Binder design against a Penicillium plastocyanin-like domain-containing protein

The target was a plastocyanin-like domain-containing protein from Penicillium, possibly a single domain of it, and the binder was an 80-residue minibinder.

Target sequence: MQLTSILPIVLAGLATARPAALQTQTITDDIIWSVSNFTVGCSQGGCVYKYDIVGRENAMTPKFHTHCTGITGNKTACDDKNITTIISPAANPDWNVDVTHTWKSQLSDNSLATWFQHGAKNVTVLDHNPIRFVMKPTQEYGIA

Starting design: QKLTELHLVFYFRPPPDTDKLKKFFDEMFKLRKEFRQEAKKAKSKKEIEKLLKKYEKKFEELIDKYDMHGFRFEFIYTLQ

The predicted pose of the binder on its target:
Amino acid sequence: MQLTSILPIVLAGLATARPAALQTQTITDDIIWSVSNFTVGCSQGGCVYKYDIVGRENAMTPKFHTHCTGITGNKTACDDKNITTIISPAANPDWNVDVTHTWKSQLSDNSLATWFQHGAKNVTVLDHNPIRFVMKPTQEYGIA
Amino acid sequence: QKLTELHLVFYFRPPPDTDKLKKFFDEMFKLRKEFRQEAKKAKSKKEIEKLLKKYEKKFEELIDKYDMHGFRFEFIYTLQ
């Protein structure tokens, strides 16, 4: 049985001589994710984030516009379930904003391809004022 | 042993030319369909391994044809 760890091998870049798949490589400029109203509020029970995010379409990528909220550290689907996110601490006072856009397309043999675009960015949050920023996916992969 | 699952896992970096990207994936998924059709007819593990080698070569040729240097792929499969 050739069990390849689909997720770790794709992300780890693997057994090949170079794990080039894990290098931060820029995706084309026509895919930009715009984040707005980003806040993180912390209390003795933990930290809660919220933000809005918009992604443009291209010939292969559907557009999205959704609201995301949850507890930091947890992988959570946004209101659009095709968008998942993890907000986690980075170098103080930064937060790592991790976003994955997942969608399916039907192939000519009636099977499905599942597509993933993944990106992450560190942002500085100093107070309660909402911030906005752009980010880009740095990895695209799929399974069919 | 009988093949029960065959999946293509892929990673890529899109080129600036969207028409090129779309054509590449159209041909790639056509090759995947052909591979799945032949693999359903295979009657032994040895035949499946031979088909795997054949189609991995065809995928590498397609990557070269479209100059898709950042594309990586792997087939995963289950035998029962």

All structures and changes in binding came from computation, and none was measured.

The binder's first strand lay along a target strand, with L8, F10 and F12 making backbone hydrogen bonds to the target's A144, G142 and E140. On the binder's first helix, L21, F25 and F29 covered the target's M60, W115 and L107, while R32 and R36 formed salt bridges with its D109. Each trial made swaps in the binder and was compared with the reference, the best design up to then.

Trial 1 swapped Y to E at position 77, a second-strand residue with no steady target contact. The variant was far less likely to bind, by the model, and had no reliable placement. The contacts did not explain this, though the ring may have supported the binder's fold.

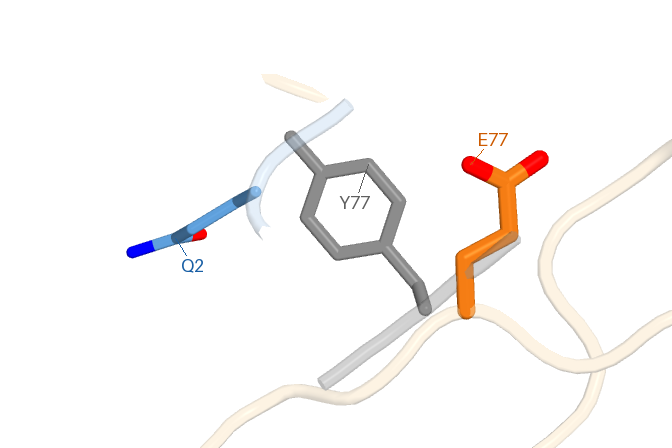
Y to E at position 77 beside target Q2, with the old side chain gray, the new one orange and target residues blue. These views use one predicted model apiece and draw its polar contacts as dashes; only those that persist from model to model count as bonds in the text.

Trial 2 swapped L to M at position 8, whose backbone bonded to target A144. This was computed to be strongly unfavorable, leaving the pose uncertain. Methionine can make the same backbone bond, so leucine's branched shape may have helped hold the strand in place.

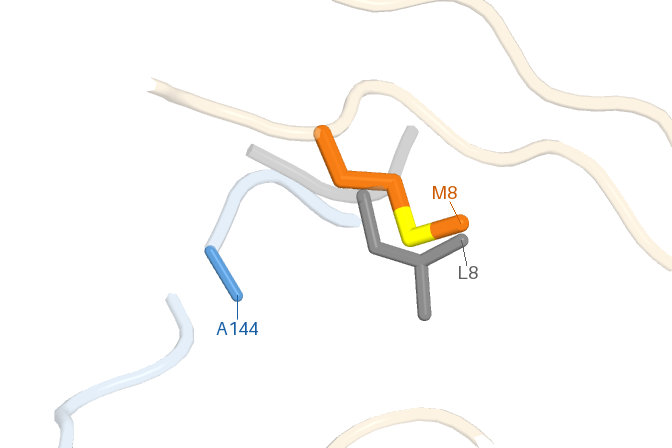
L to M at position 8, with target A144.

Trial 3 swapped V to H at position 9, which rested on target I143, and R to K at position 36, the helix residue paired with target D109. Binding was more likely, by the model, and this became the reference. Both contacts survived. In a shifted pose, binder P14 reached the target's T138 and Q139 and binder K22 reached M60, while binder H7 left I143. The added contacts may have helped, but neither swap could be credited alone.

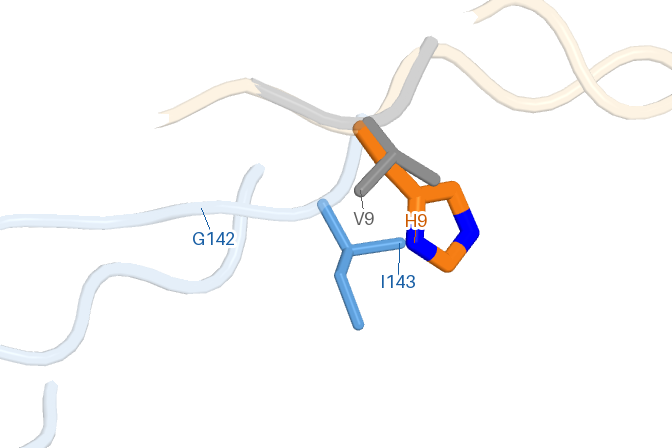
V to H at position 9, with target G142 and I143.

Trial 4 swapped L to P at position 8, the partner of target A144, and E to D at position 49, on the second helix without steady target contact. The pair was computed to be very unfavorable, and no dependable pose emerged. Proline lacks the backbone NH used in strand pairing, a plausible cost on top of losing leucine.

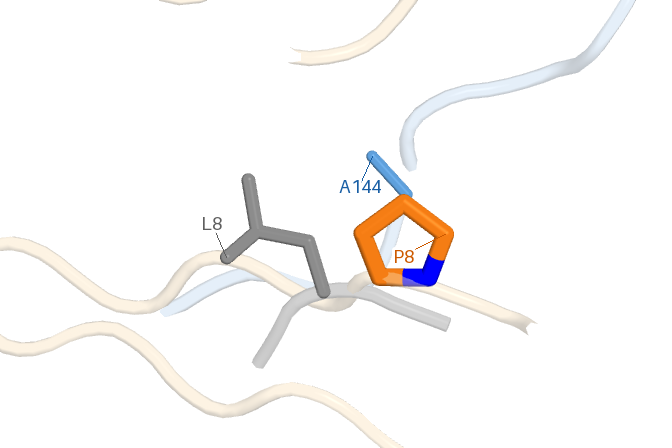
L to P at position 8, with target A144.

Trial 5 swapped P to I at position 14, a loop residue lying against target T138 and Q139. By the model, the design became much less likely to bind. Isoleucine met target E140 instead, and the pose moved, separating binder Y11 from Q139 and binder K22 from M60. Proline's rigidity probably helped shape the loop.

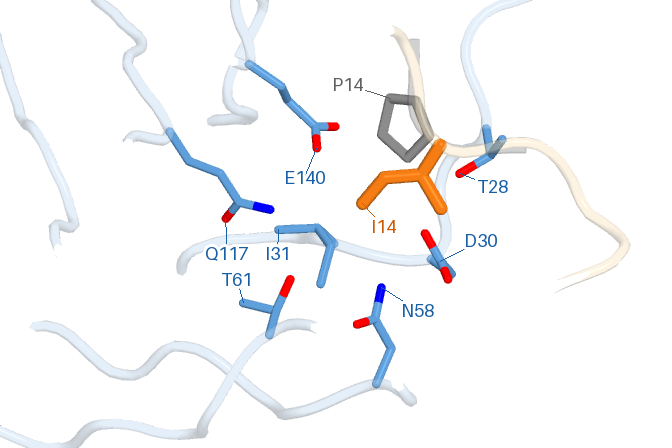
P to I at position 14, with target residues including N58, Q117 and E140.

Trial 6 swapped F to I at position 29, which contacted target L107, W115 and A144, and H to Y at position 69, which hydrogen-bonded to target R18. The computed effect was strongly unfavorable, with no trustworthy pose. The smaller isoleucine may have underfilled the hydrophobic patch, though the histidine's loss could also have mattered.

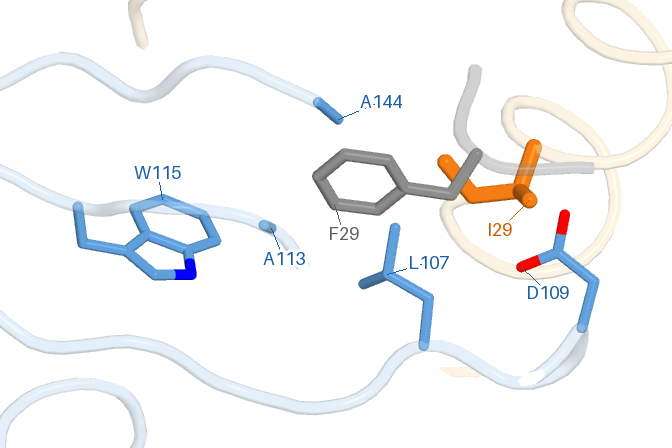
F to I at position 29, with target L107, D109, A113, W115 and A144.

Trial 7 swapped L to Y at position 21, against target M60, and R to L at position 32, which bonded to target D109, S111 and A144. The model made binding far less likely. Y21 still met M60, but L32 kept only nonpolar contact with A144, and binder P14 slid off T138 and Q139. Losing arginine's charge and hydrogen bonds was a likely cause, although tyrosine's bulk was not tested separately.

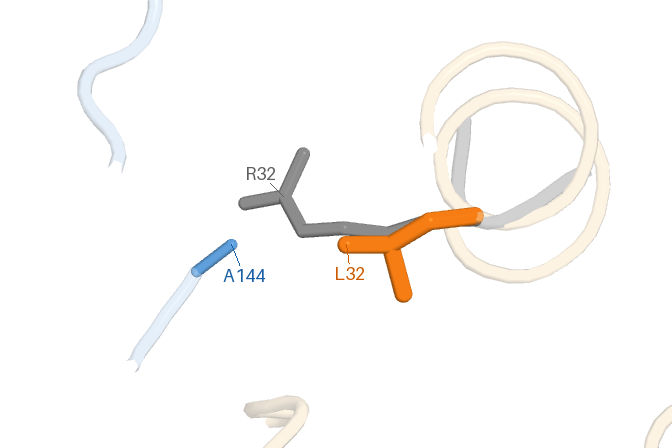
R to L at position 32, with target A144.

Trial 8 swapped P to Q at position 14, against target T138 and Q139, and E to Q at position 74, which grazed target Q2. Together they were computed to be unfavorable. Q14 hydrogen-bonded to target N58 and E140, and Q74 touched target I6, but binder Y11 and K22 again lost Q139 and M60. The new bonds apparently did not compensate.

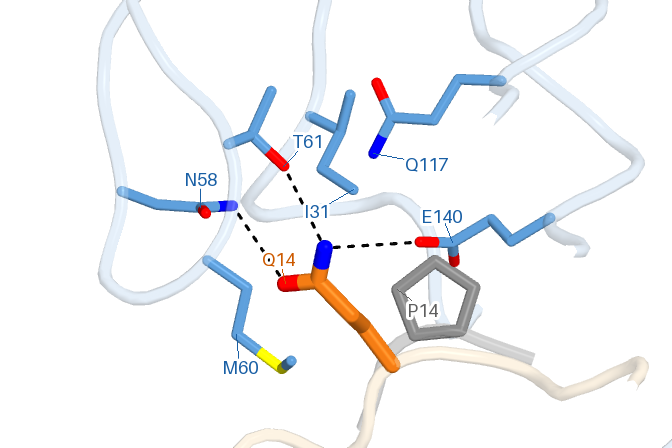
P to Q at position 14, with target residues including N58 and E140.

Trial 9 swapped K to S at position 36, salt-bridged to target D109, and L to F at position 52, which had no steady target contact. The result was much less likely to bind, by the model, and could not be placed with confidence. Serine cannot form that bridge, and phenylalanine may have crowded the binder's helices.

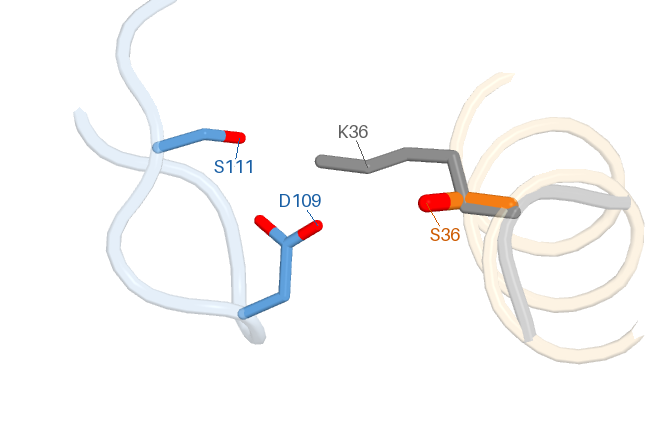
K to S at position 36, with target D109 and S111.

Trial 10 swapped K to R at position 45 and E to I at position 49, second-helix residues without lasting target contacts. This proved strongly unfavorable in the computation. The pose shifted, but neither new residue engaged the target, so the contacts offered no explanation.

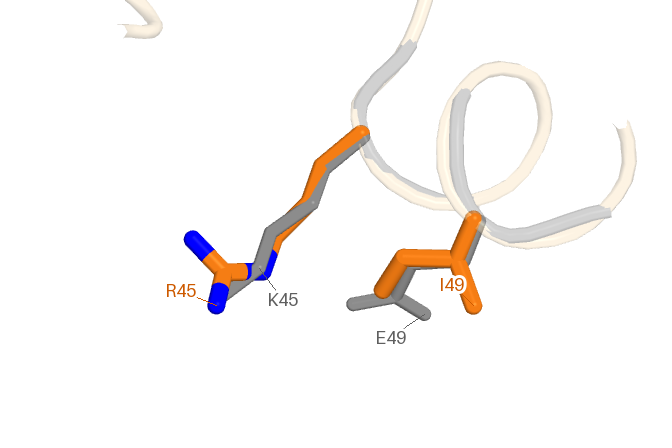
K to R at position 45 and E to I at position 49, with no target residue near enough to draw.

Trial 11 swapped F to W at position 10, which sat on target W115 and G142, and R to K at position 13, which brushed target T138. The design was more likely to bind, by the model, and replaced the reference. W10 kept the backbone bond and spread onto target Y141, I143 and A144, while binder F12 left W115 as the pose adjusted. K13 stayed marginal. The larger ring plausibly filled this surface better, though it was not tested alone.

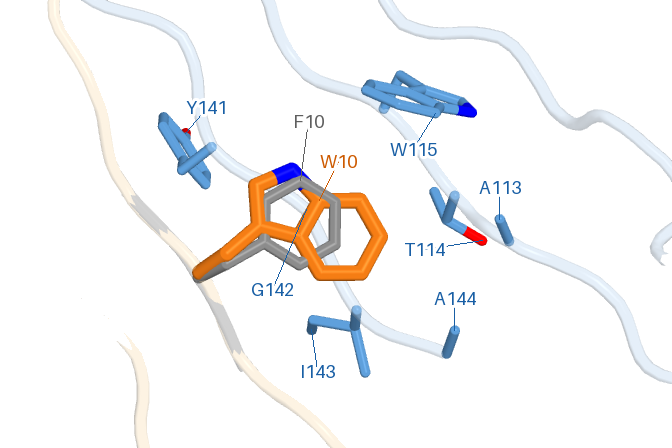
F to W at position 10, with target residues including W115 and Y141 through A144.

Trial 12 swapped L to W at position 8, paired with target A144, and K to E at position 36, paired with target D109. The computation found this highly unfavorable. W8 retained the backbone bond, but E36 put a negative charge beside D109, and binder R32 lost its hold on D109, S111 and A144. Repulsion probably contributed, as may the loss of leucine.

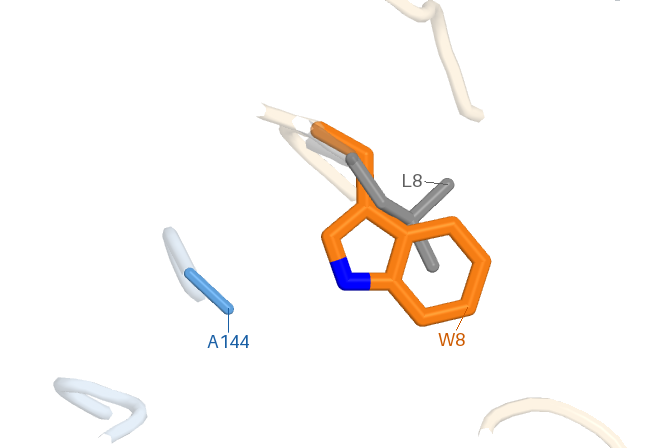
L to W at position 8, with target A144.

Trial 13 swapped L to N at position 8, bonded to target A144, and K to A at position 22, which leaned on target M60. Binding became far less likely, by the model, and the pose was unresolved. Asparagine is polar and a poor strand former, and alanine offers little reach toward M60, so either could have contributed.

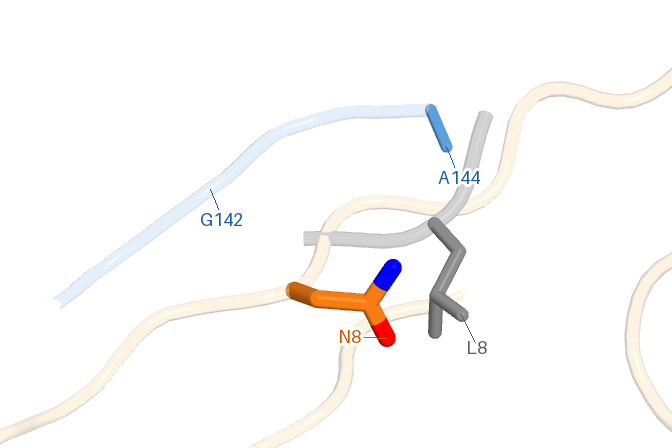
L to N at position 8, with target G142 and A144.

Trial 14 swapped H to L at position 9, on target I143, and P to V at position 14, on target T138, Q139 and E140. The combination was computed to be unfavorable. L9 kept I143, while V14 traded proline's packing for a backbone bond to T138 in a shifted pose. This again suggested that the loop needed proline's shape, without clearing the other swap.

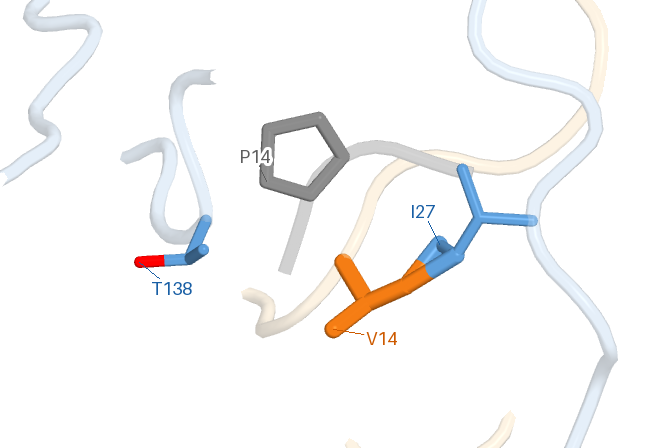
P to V at position 14, with target I27 and T138.

Trial 15 swapped P to Y at position 16, a loop residue touching target T28. The swap was computed to be favorable and was carried forward in the new reference. Y16 made a backbone bond to target D29, packed against I31 and E140, and hydrogen-bonded to E140. The pose shifted, and binder P15 took over T28. Tyrosine likely suited this mixed surface by offering a ring, a hydroxyl and a backbone NH.

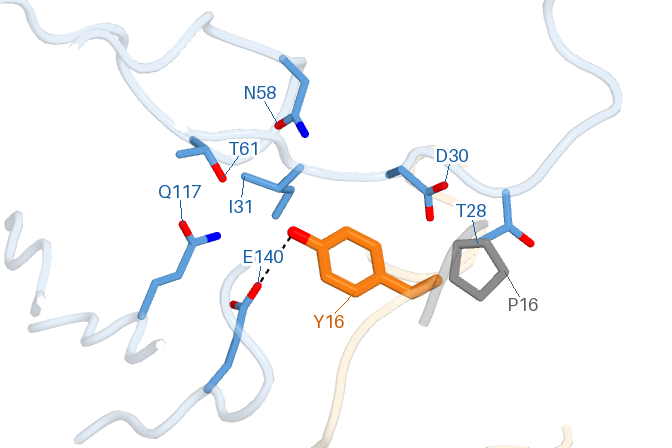
P to Y at position 16, with target residues including T28, I31 and E140.

Trial 16 swapped F to R at position 12, which lay against target E140 and bonded to its backbone. By the model, this variant was far less likely to bind. R12 kept the backbone bond and added a salt bridge to E140, while binder P15 lost T28. The charge pair apparently could not replace the ring's packing.

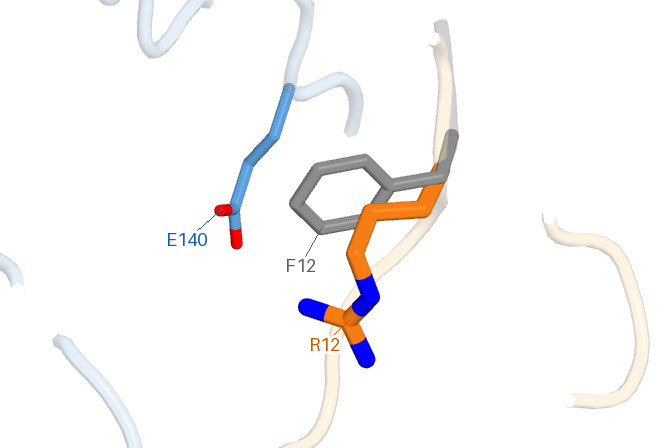
F to R at position 12, with target E140.

Trial 17 swapped Y to P at position 16, which engaged target D29, I31 and E140, and L to S at position 21, on target M60. The computed change was unfavorable. P16 held no steady contact, S21 scarcely reached M60, and binder P15 and T18 lost T28 and D29. This fit the earlier gain from tyrosine, though reduced cover over M60 may have contributed.

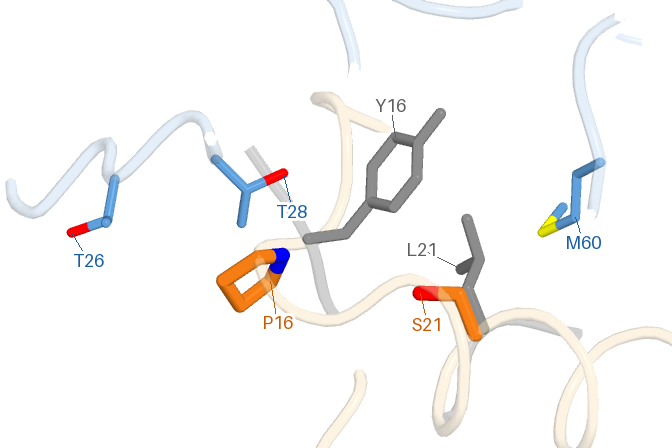
Y to P at position 16 and L to S at position 21, with target T26, T28 and M60.

Trial 18 swapped T to I at position 18, a helix residue that hydrogen-bonded to target D29 and touched N58 and A59. It was about as likely to bind, by the model, so the reference stayed. I18 gave up the hydrogen bond and A59 but reached M60, perhaps an even trade.

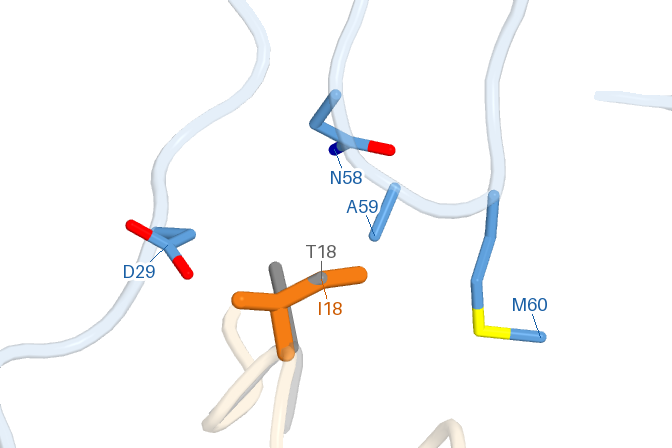
T to I at position 18, with target D29, N58, A59 and M60.

The best design came from trial 15 and carried H9, W10, K13, Y16 and K36. By the model, it was far more likely to bind than the start, and its interface was predicted with confidence.

Final design: QKLTELHLHWYFKPPYDTDKLKKFFDEMFKLRKEFKQEAKKAKSKKEIEKLLKKYEKKFEELIDKYDMHGFRFEFIYTLQ

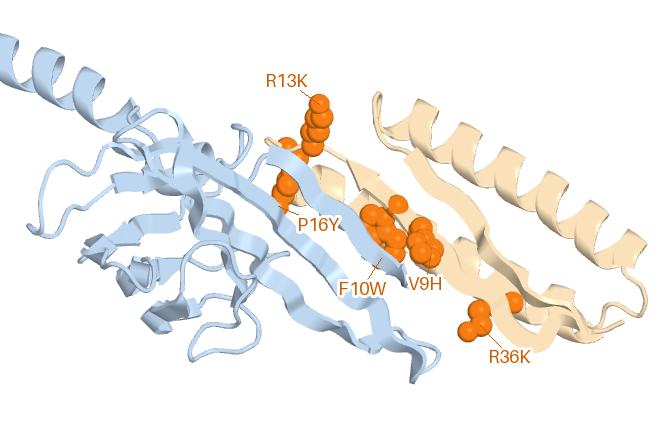
The final complex, with the target pale blue, the binder pale orange and side chains that differ from the start as orange spheres.

The predictions favored a binder strand paired with the target's E140 to A144, with leucine at position 8, a large aromatic at 10 over target W115, and phenylalanine at 12. The following loop did best with proline at 14 and tyrosine at 16, the latter reaching target D29, I31 and E140. On the helix, the preferred designs kept hydrophobic residues at 21, 25 and 29 over target M60, W115 and L107, and positive ones at 32 and 36 beside target D109, although this rested on paired swaps and position 25 was never varied. Position 18 accepted threonine or isoleucine. The predictions argued against replacing L8 or P14, placing an acid near target D109, trading F12 for a salt bridge, or assuming that residues without target contacts, such as binder Y77, were free to change.